Fitting an antibody to a charged face of a winged helix-turn-helix regulator

A surface rich in charged side chains is an awkward thing to bind. Water already satisfies those groups, so a binder that buries them must supply well-placed partners while also finding nonpolar surface to rest against. The site considered here, on a bacterial winged helix-turn-helix transcriptional regulator, mixes acids, bases and histidines with a few aliphatic residues.

The target sequence is MDKNEVANIFKALGDKSRLEIISLLKEQEKCACKLLEQLNISQSTLSHHMKILADAKLIHVKKEGRWMHYSLNHELFDRLSDIAKSI

The starting antibody Fv is VH: QVQLVESGPEMRKPGESLKISCKTSGYDFTSYSIAWVRQLPGKGLQWMGIILPLLSSTRYHPSVQGHVTMSTDSSLTTAYLQWSSLKASDTGIYYCARVDSTRRAYYGLDSWGQGTLVTVSS VL: DIQLTQSPDSLAVSLGERATINCKSSQSLQYGNSNRYALAWYQHKSGQPPKLLFFWASDRASGVSDRFSGSGSGTDFTLTIDNLQAEDVALYYCQHVYSNPRNFGQGTKLEIK

Predicted complex (target, then binder):
Amino acid sequence: MDKNEVANIFKALGDKSRLEIISLLKEQEKCACKLLEQLNISQSTLSHHMKILADAKLIHVKKEGRWMHYSLNHELFDRLSDIAKSI
Amino acid sequence: QVQLVESGPEMRKPGESLKISCKTSGYDFTSYSIAWVRQLPGKGLQWMGIILPLLSSTRYHPSVQGHVTMSTDSSLTTAYLQWSSLKASDTGIYYCARVDSTRRAYYGLDSWGQGTLVTVSS
Amino acid sequence: DIQLTQSPDSLAVSLGERATINCKSSQSLQYGNSNRYALAWYQHKSGQPPKLLFFWASDRASGVSDRFSGSGSGTDFTLTIDNLQAEDVALYYCQHVYSNPRNFGQGTKLEIK
Repeated sequence: MDKNEVANIFKALGDKSRLEIISLLKEQEKCACKLLEQLNISQSTLSHHMKILADAKLIHVKKEGRWMHYSLNHELFDRLSDIAKSI
Repeated sequence: QVQLVESGPEMRKPGESLKISCKTSGYDFTSYSIAWVRQLPGKGLQWMGIILPLLSSTRYHPSVQGHVTMSTDSSLTTAYLQWSSLKASDTGIYYCARVDSTRRAYYGLDSWGQGTLVTVSS
Repeated sequence: DIQLTQSPDSLAVSLGERATINCKSSQSLQYGNSNRYALAWYQHKSGQPPKLLFFWASDRASGVSDRFSGSGSGTDFTLTIDNLQAEDVALYYCQHVYSNPRNFGQGTKLEIK
């Protein structure tokens, strides 16, 4: 198990704003436009958080039209309890 | 856009080693599990296991646990399936497939390699 | 381990008629408290890799004809092919994705009568 990748995952999860973003993505993917609306934050603030989540592979990112679309990486979330148990 | 391209057909004798490959492109390799699925002669599809490259985390079907090894090389965006000692009963077609993890409890195999024919005979 | 049993093992259906394939799970595939079931269907034609048809038992994958439908709940699931065409000749598999191992059913061979 790559400890650098594990550390990046926990760093990305260790922020209230990013946990809120994860909660919003729990049921379905959302565009950046919808997340900006729901979180009432600047585009630069959202982009910062989404980069941290994407670098930790906690989300999938795709561009559709002029907006980025985000979804959770559900396989990684399904494995988080195993990761925690093996530390 | 998503592509999985498997290595070519292999012929081996029982007891020999073999490593086949599944080269991927068009997506973030480390974020998606790769499943291996085989079809033995006269049999249906058999799920062999999955590997998540990000963590090198594997799950094997009990029937192949200890007989095969799944691995990845993220720098080459390639998944591998490997035997240290082949059996005649390993003859079959071996597919790699990407596990779609973008939706909860979906996990469909949405993109497949073309299959690798492995023939093991004396 | 969860086992999937398909019925029938093979069937022959006349062109333009309806084919029905059943899949039964050894335990419920219900995801959480939702009306979603962790079951997928695949079509496998000779000389080609398998193709995903349905996920969540009833949700059609991209590029799948509306002649195909998936249904069912709990432990009992059905794949239906209406207005059968020659290109539908294939092996059909259900697969659960509820837990590991993510077993396939034994397969159902569909032929033209």

All structures and binding outcomes here come from computation, and none has been measured. Binder residues are labelled VH or VL and numbered sequentially along each chain, without a standard antibody scheme.

In the starting model, VH makes most of the contacts. Its CDR-H1 meets target K57, H60 and N73, CDR-H2 reaches target E5 and the helix carrying R79 and D82, and CDR-H3 lies along target H74 and E75. VL R102 adds a salt bridge to target E75. The starting design serves as the current lead until a variant displaces it.

Combining VH S31→A with VL N100→Y is predicted to be binding-neutral. In CDR-H1, VH S31 hydrogen-bonds to target N73 through its backbone, so alanine keeps that bond, and it also rests against target K57. In CDR-L3, VL N100 has no lasting contact, and tyrosine only grazes target E75 and R79. The lead is unchanged.

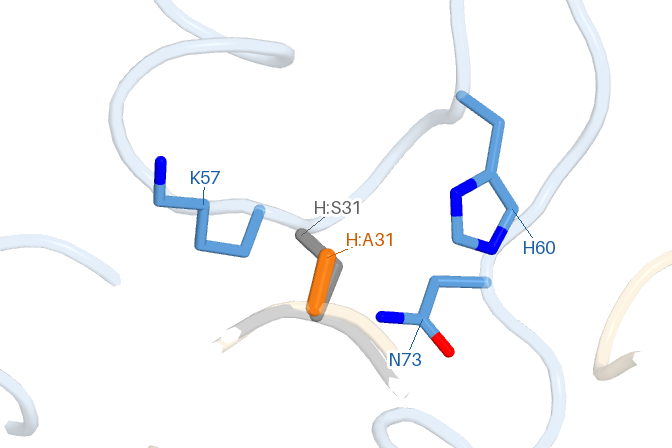
VH S31→A near target K57, H60 and N73, with the old side chain in gray, the new one in orange and target residues in blue. The close-ups each come from a single predicted structure, whose polar contacts are dashed; only those that persist from model to model count as bonds in the text.

After VL N100→Y alone, predicted binding remains comparable. This time the tyrosine hydrogen-bonds to target E75 and R79, and VH Y107 gains a bond to the backbone of target H74. Such bonds may do little more than replace those made with water. The substitution is not kept.

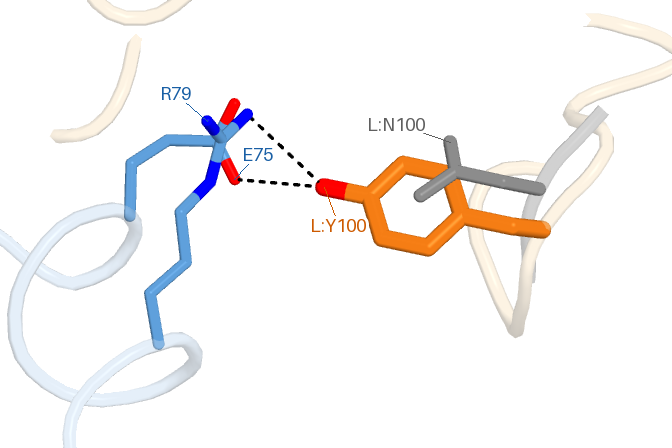
VL N100→Y with target E75 and R79.

Two changes are made to the binder: VH R59→W and VH S101→Y. The computed outcome is a decline, and the variant cannot be placed reliably on the target. In the lead, VH R59 of CDR-H2 forms a salt bridge with target D82. VH S101 of CDR-H3 hydrogen-bonds to target H60 and N73, pairs backbone to backbone with H74 and touches E75. Losing the charge or crowding the serine's niche could each be responsible.

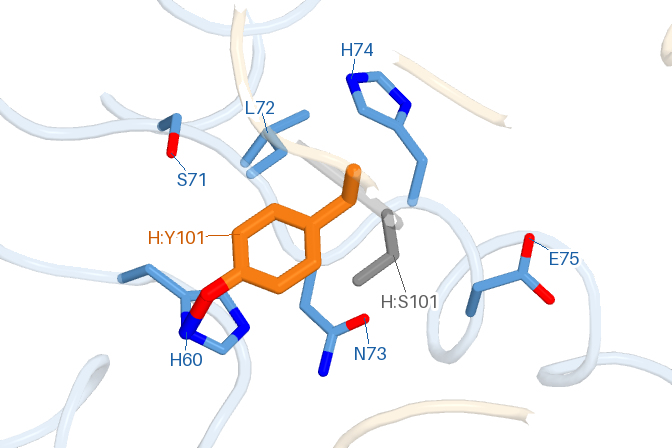
VH S101→Y with target H60 and S71 through E75.

Compared with the current lead, the binder carrying VH S31→A and VH R103→S shows a gain in predicted affinity. VH R103, in CDR-H3, only brushes target H74. Serine sits against target Q28 and hydrogen-bonds to S71 and H74, while VH Y106 also comes to rest on target H74. The alanine behaves as before. A short polar residue plausibly lets the loop settle closer, though the serine is not tested alone. Both substitutions pass into the new lead.

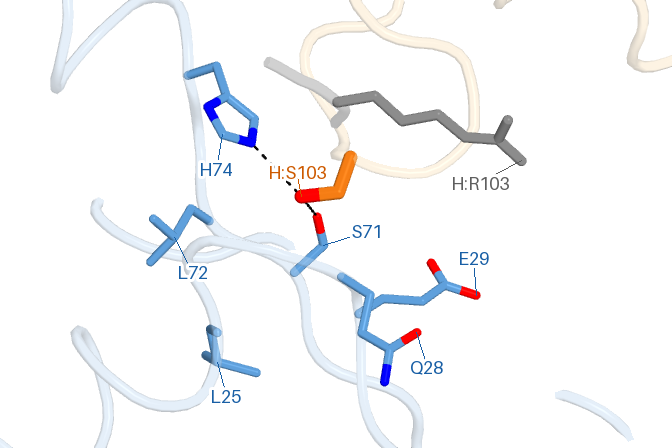
VH R103→S with target L25, Q28, E29, S71, L72 and H74.

In silico, the affinity of the VH L54→F, VH R59→M variant falls below that of the current lead. In CDR-H2, VH L54 nestles among target E5, K57 and L76, whereas phenylalanine reaches I9 and A56 but leaves L76. Methionine gives up the salt bridges that VH R59 now makes with target D78 and D82. It also removes a positive charge from beside target R79, but any relief is evidently too small to rescue the pair.

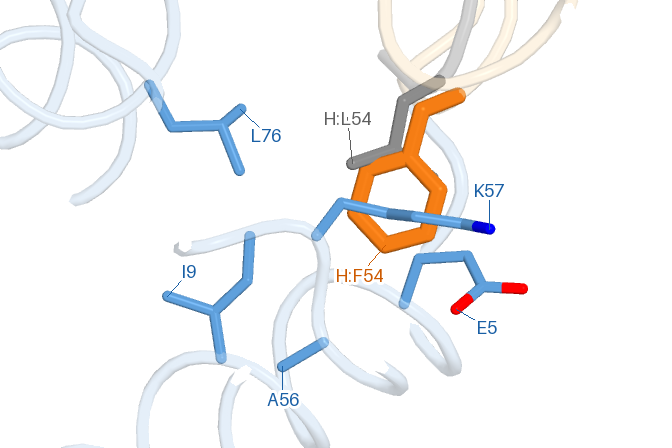
VH L54→F with target E5, I9, A56, K57 and L76.

With VH S33→N and VH L54→A, modelled binding suffers badly, and no dependable complex emerges. VH S33 of CDR-H1 hydrogen-bonds to target E75 at close quarters, where the longer asparagine may not fit. Alanine, for its part, removes most of the side chain that meets target E5, K57 and L76. The two effects cannot be separated.

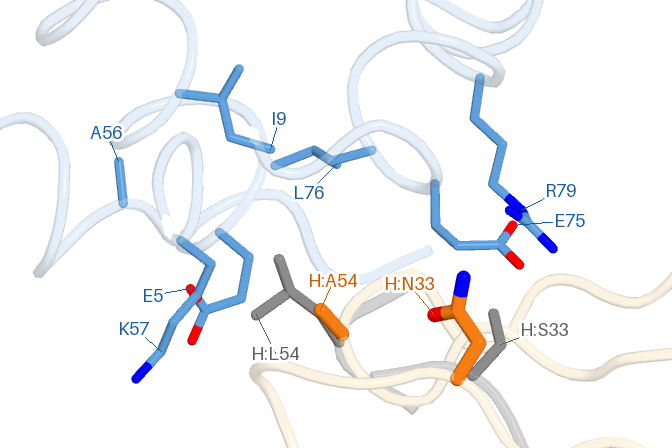
VH L54→A and VH S33→N laid onto the earlier design's pose, with target E5, I9, A56, K57, E75, L76 and R79.

The pairing of VH I50→S with VH L52→V is computed to be neutral for binding. VH I50 lies at the fringe of target E75 and R79, and serine is similarly peripheral. At VH 52, valine keeps leucine's contact with target R79 and exchanges L76 for E75. Nearby hydrogen bonds reshuffle, suggesting that this part of CDR-H2 can absorb smaller side chains. The current lead stays.

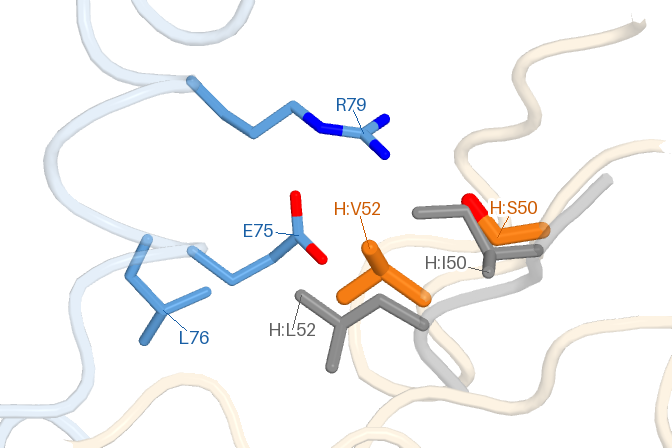
VH L52→V and VH I50→S with target E75, L76 and R79.

Predicted binding after VH S103→L and VL R102→H deteriorates sharply, leaving the binder's placement uncertain. Leucine lacks the hydroxyl that VH S103 offers to target S71 and H74. Histidine, shorter than arginine and mostly uncharged at neutral pH, is a poor substitute in the salt bridge from VL R102 to target E75. Either loss could matter.

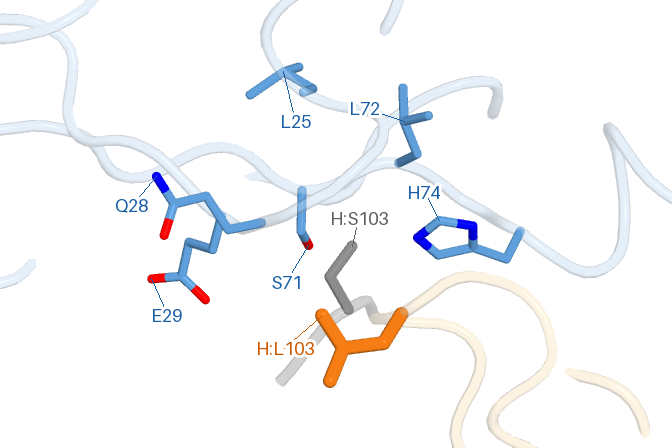
VH S103→L with target L25, Q28, E29, S71, L72 and H74.

A single change is made: VH I50→Q. The predicted outcome is weaker binding. Glutamine forms a hydrogen bond to target E75, which isoleucine barely reaches. However, VH S33 loses its snug fit against target E75, VH L52 leaves target L76, and VH S103 loses its backbone bond to target S71. Since serine is tolerated here in an earlier pair, the trouble seems to lie more in glutamine's length than in its polarity.

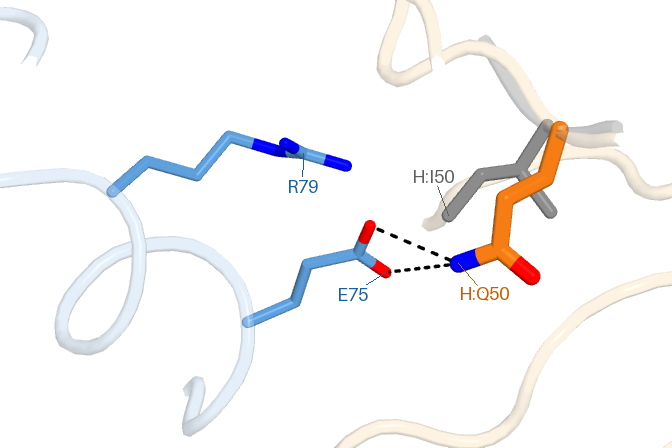
VH I50→Q with target E75 and R79.

Relative to the current lead, the binder carrying VH S101→W and VH S103→G shows a large loss of computed affinity and has no trustworthy docked arrangement. Both CDR-H3 hydroxyls disappear, one serving target H60 and N73 and the other S71 and H74. Tryptophan probably overfills its site and glycine may loosen the loop, but neither is examined alone.

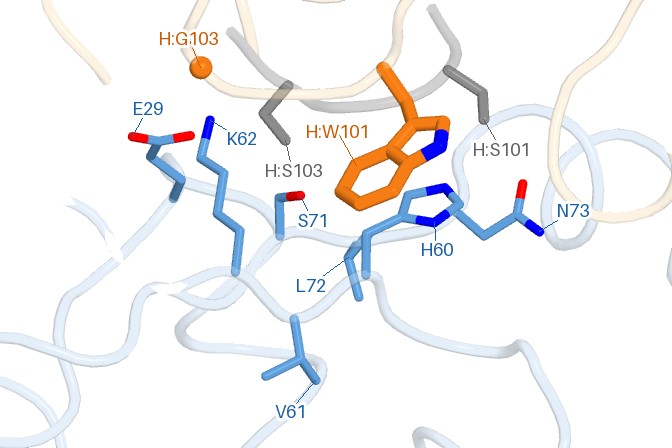
VH S101→W and VH S103→G with target E29, H60, V61, K62, S71, L72 and N73.

In silico, the VH T30→Y, VH R104→H variant's affinity drops far below the current lead's, and its binding mode is unresolved. VH T30 of CDR-H1 only skims target K57, while VH R104 of CDR-H3 forms a salt bridge with target E29, close to the like-charged K62. Histidine would probably forfeit that bridge, and tyrosine adds bulk that may be hard to accommodate.

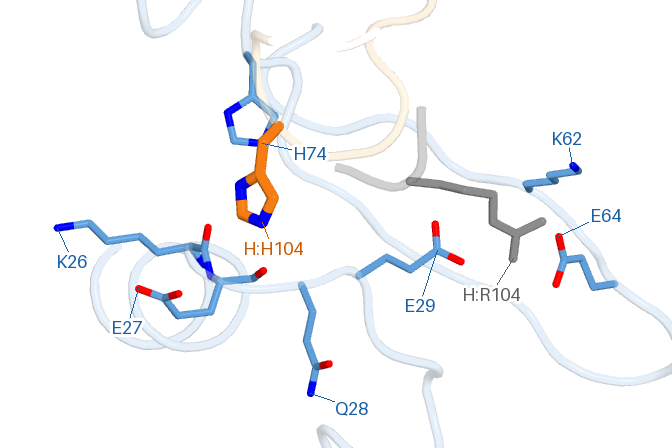
VH R104→H laid onto the earlier design's pose, with target K26, E27, Q28, E29, K62, E64 and H74.

With VH L54→V and VH A105→G, modelled binding improves. Valine keeps leucine's contacts with target E5 and K57 while releasing L76, and VH T30 gains a hydrogen bond to target K57. VH 105, in CDR-H3, makes no sustained contact as either alanine or glycine, and VH S103 actually loses its bonds to target S71. A better fit for valine or more backbone freedom from glycine might be at work, but the contacts do not settle it. This variant becomes the current lead.

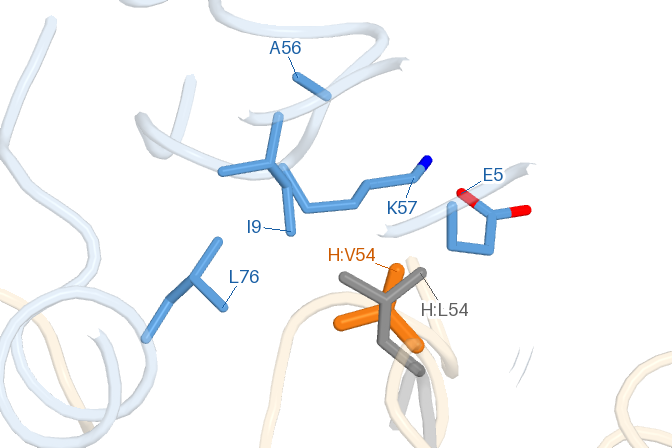
VH L54→V with target E5, I9, A56, K57 and L76.

Together, VH S103→V and VH Y107→T are a heavy loss for predicted binding. Valine gives up serine's contact with target Q28 and holds target H74 only through a backbone bond. VH Y107 of CDR-H3 lies across target H74 and E75, hydrogen-bonding to their backbone and to D78, and threonine keeps none of this. VH Y106 also leaves target H74. Both substitutions strip away contacts, so the loss may be shared.

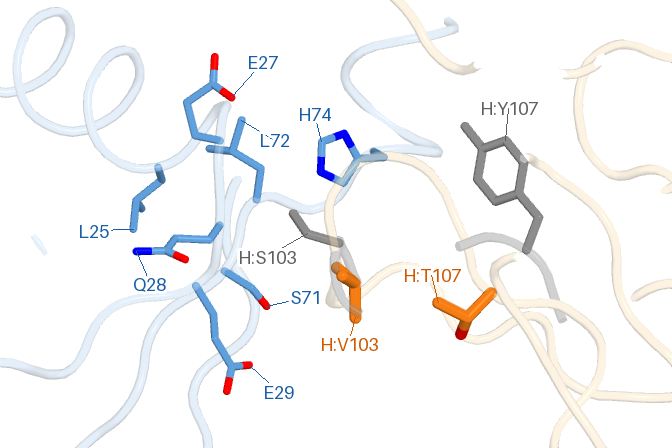
VH S103→V and VH Y107→T with target L25, E27, Q28, E29, S71, L72 and H74.

After VH D28→N, computed binding deteriorates steeply, and the model no longer settles on a reliable complex. This CDR-H1 aspartate forms a salt bridge with target K57. Asparagine has nearly the same size and shape but no charge, which points to the negative charge as the important feature.

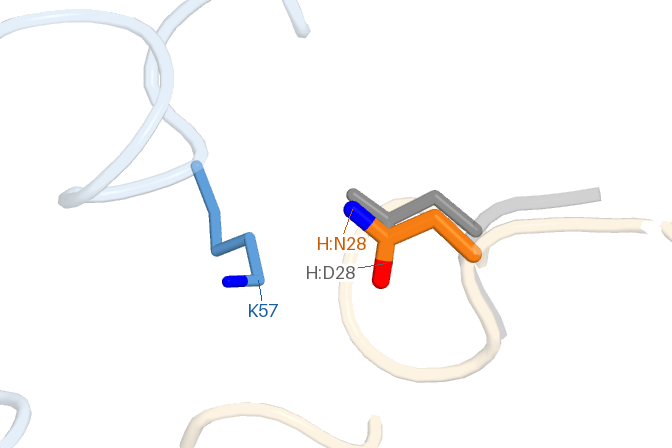
VH D28→N with target K57.

The binder next receives VH S57→Y and VH Y107→N. The predicted outcome is a severe decline, with no credible placement on the target. VH S57 of CDR-H2 holds target R79 through backbone and side-chain hydrogen bonds, an arrangement a large ring could disrupt. Asparagine at VH 107 can still hydrogen-bond, but lacks the reach and flat face that tyrosine presents to target H74, E75 and D78.

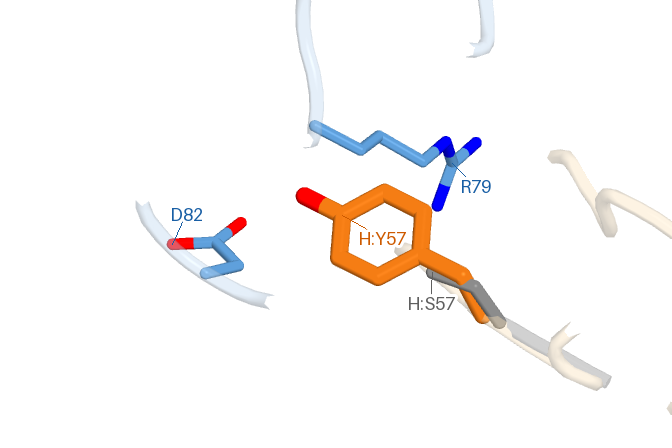
VH S57→Y laid onto the earlier design's pose, with target R79 and D82.

Against the current lead, the binder carrying VL G32→K shows higher predicted affinity. Neither glycine nor lysine at this CDR-L1 position keeps any contact with the target. Elsewhere, VH L55 meets target M1, VH T102 touches target S71, and VH S103 regains its backbone bond to target S71. The effect appears indirect, perhaps through loop shape or long-range electrostatics. The lysine is carried forward.

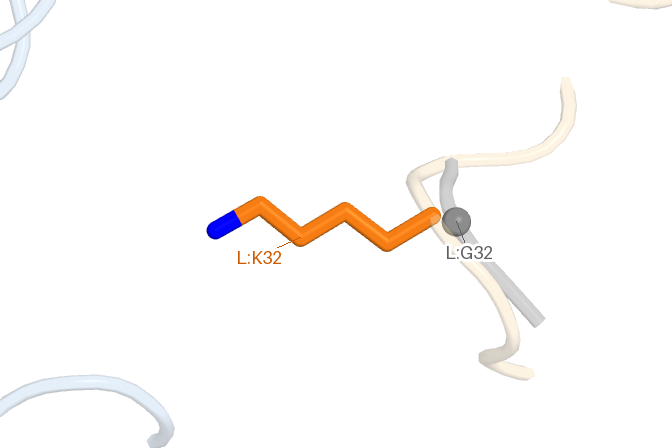
VL G32→K, with no target residue close enough to be drawn.

In silico, the VH S101→T variant's affinity declines greatly relative to the current lead. Threonine reproduces serine's contacts with target H60, N73, H74 and E75, so these do not explain the result. Farther away, VH A31, L55 and T102 lose touch with target K57, M1 and S71, respectively. The extra methyl group may nudge the binder out of position, consistent with the poor results of the variants carrying tyrosine or tryptophan here.

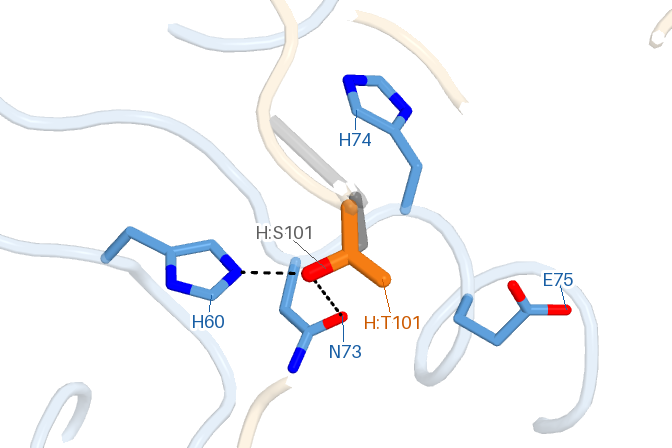
VH S101→T with target H60, N73, H74 and E75.

The best design overall carries VH S31→A, L54→V, R103→S and A105→G, together with VL G32→K. It is predicted to bind far better than the starting design, with moderate confidence in the modelled interface.

Its sequence is VH: QVQLVESGPEMRKPGESLKISCKTSGYDFTAYSIAWVRQLPGKGLQWMGIILPVLSSTRYHPSVQGHVTMSTDSSLTTAYLQWSSLKASDTGIYYCARVDSTSRGYYGLDSWGQGTLVTVSS VL: DIQLTQSPDSLAVSLGERATINCKSSQSLQYKNSNRYALAWYQHKSGQPPKLLFFWASDRASGVSDRFSGSGSGTDFTLTIDNLQAEDVALYYCQHVYSNPRNFGQGTKLEIK

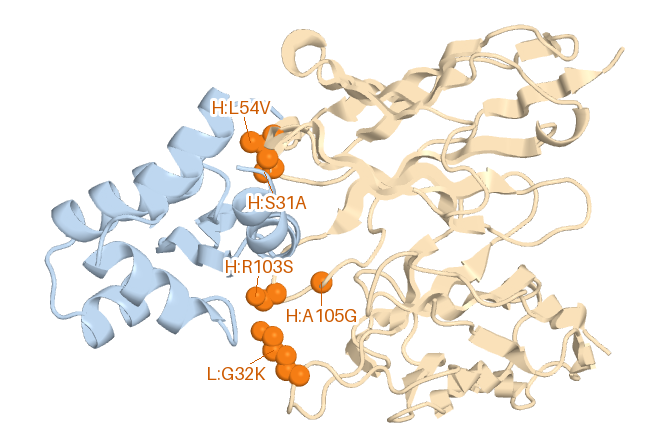
The whole final complex, with the target in pale blue, the binder in pale orange and side chains that differ from the start as orange spheres.

The predictions favor a binder that fits closely around target H60 and the stretch from S71 to E75. The clearest preferences, each tested alone, are serine at VH 101, where even threonine fares poorly, and an acid at VH 28 facing target K57. Paired substitutions also support small hydroxyl side chains at VH 33, 57 and 103, and tyrosine at VH 107 across target H74, E75 and D78. They likewise favor keeping arginine at VH 59 for target D82, at VH 104 for target E29 and E64, and at VL 102 for target E75.

Away from that core, the models favor a compact aliphatic residue at VH 54, alanine at VH 31 and glycine at VH 105, each accepted as part of a pair, and lysine at VL 32. They discourage enlarging the interface serines, neutralizing salt-bridge partners, and adding a hydrogen bond to target E75 at the expense of the surrounding fit.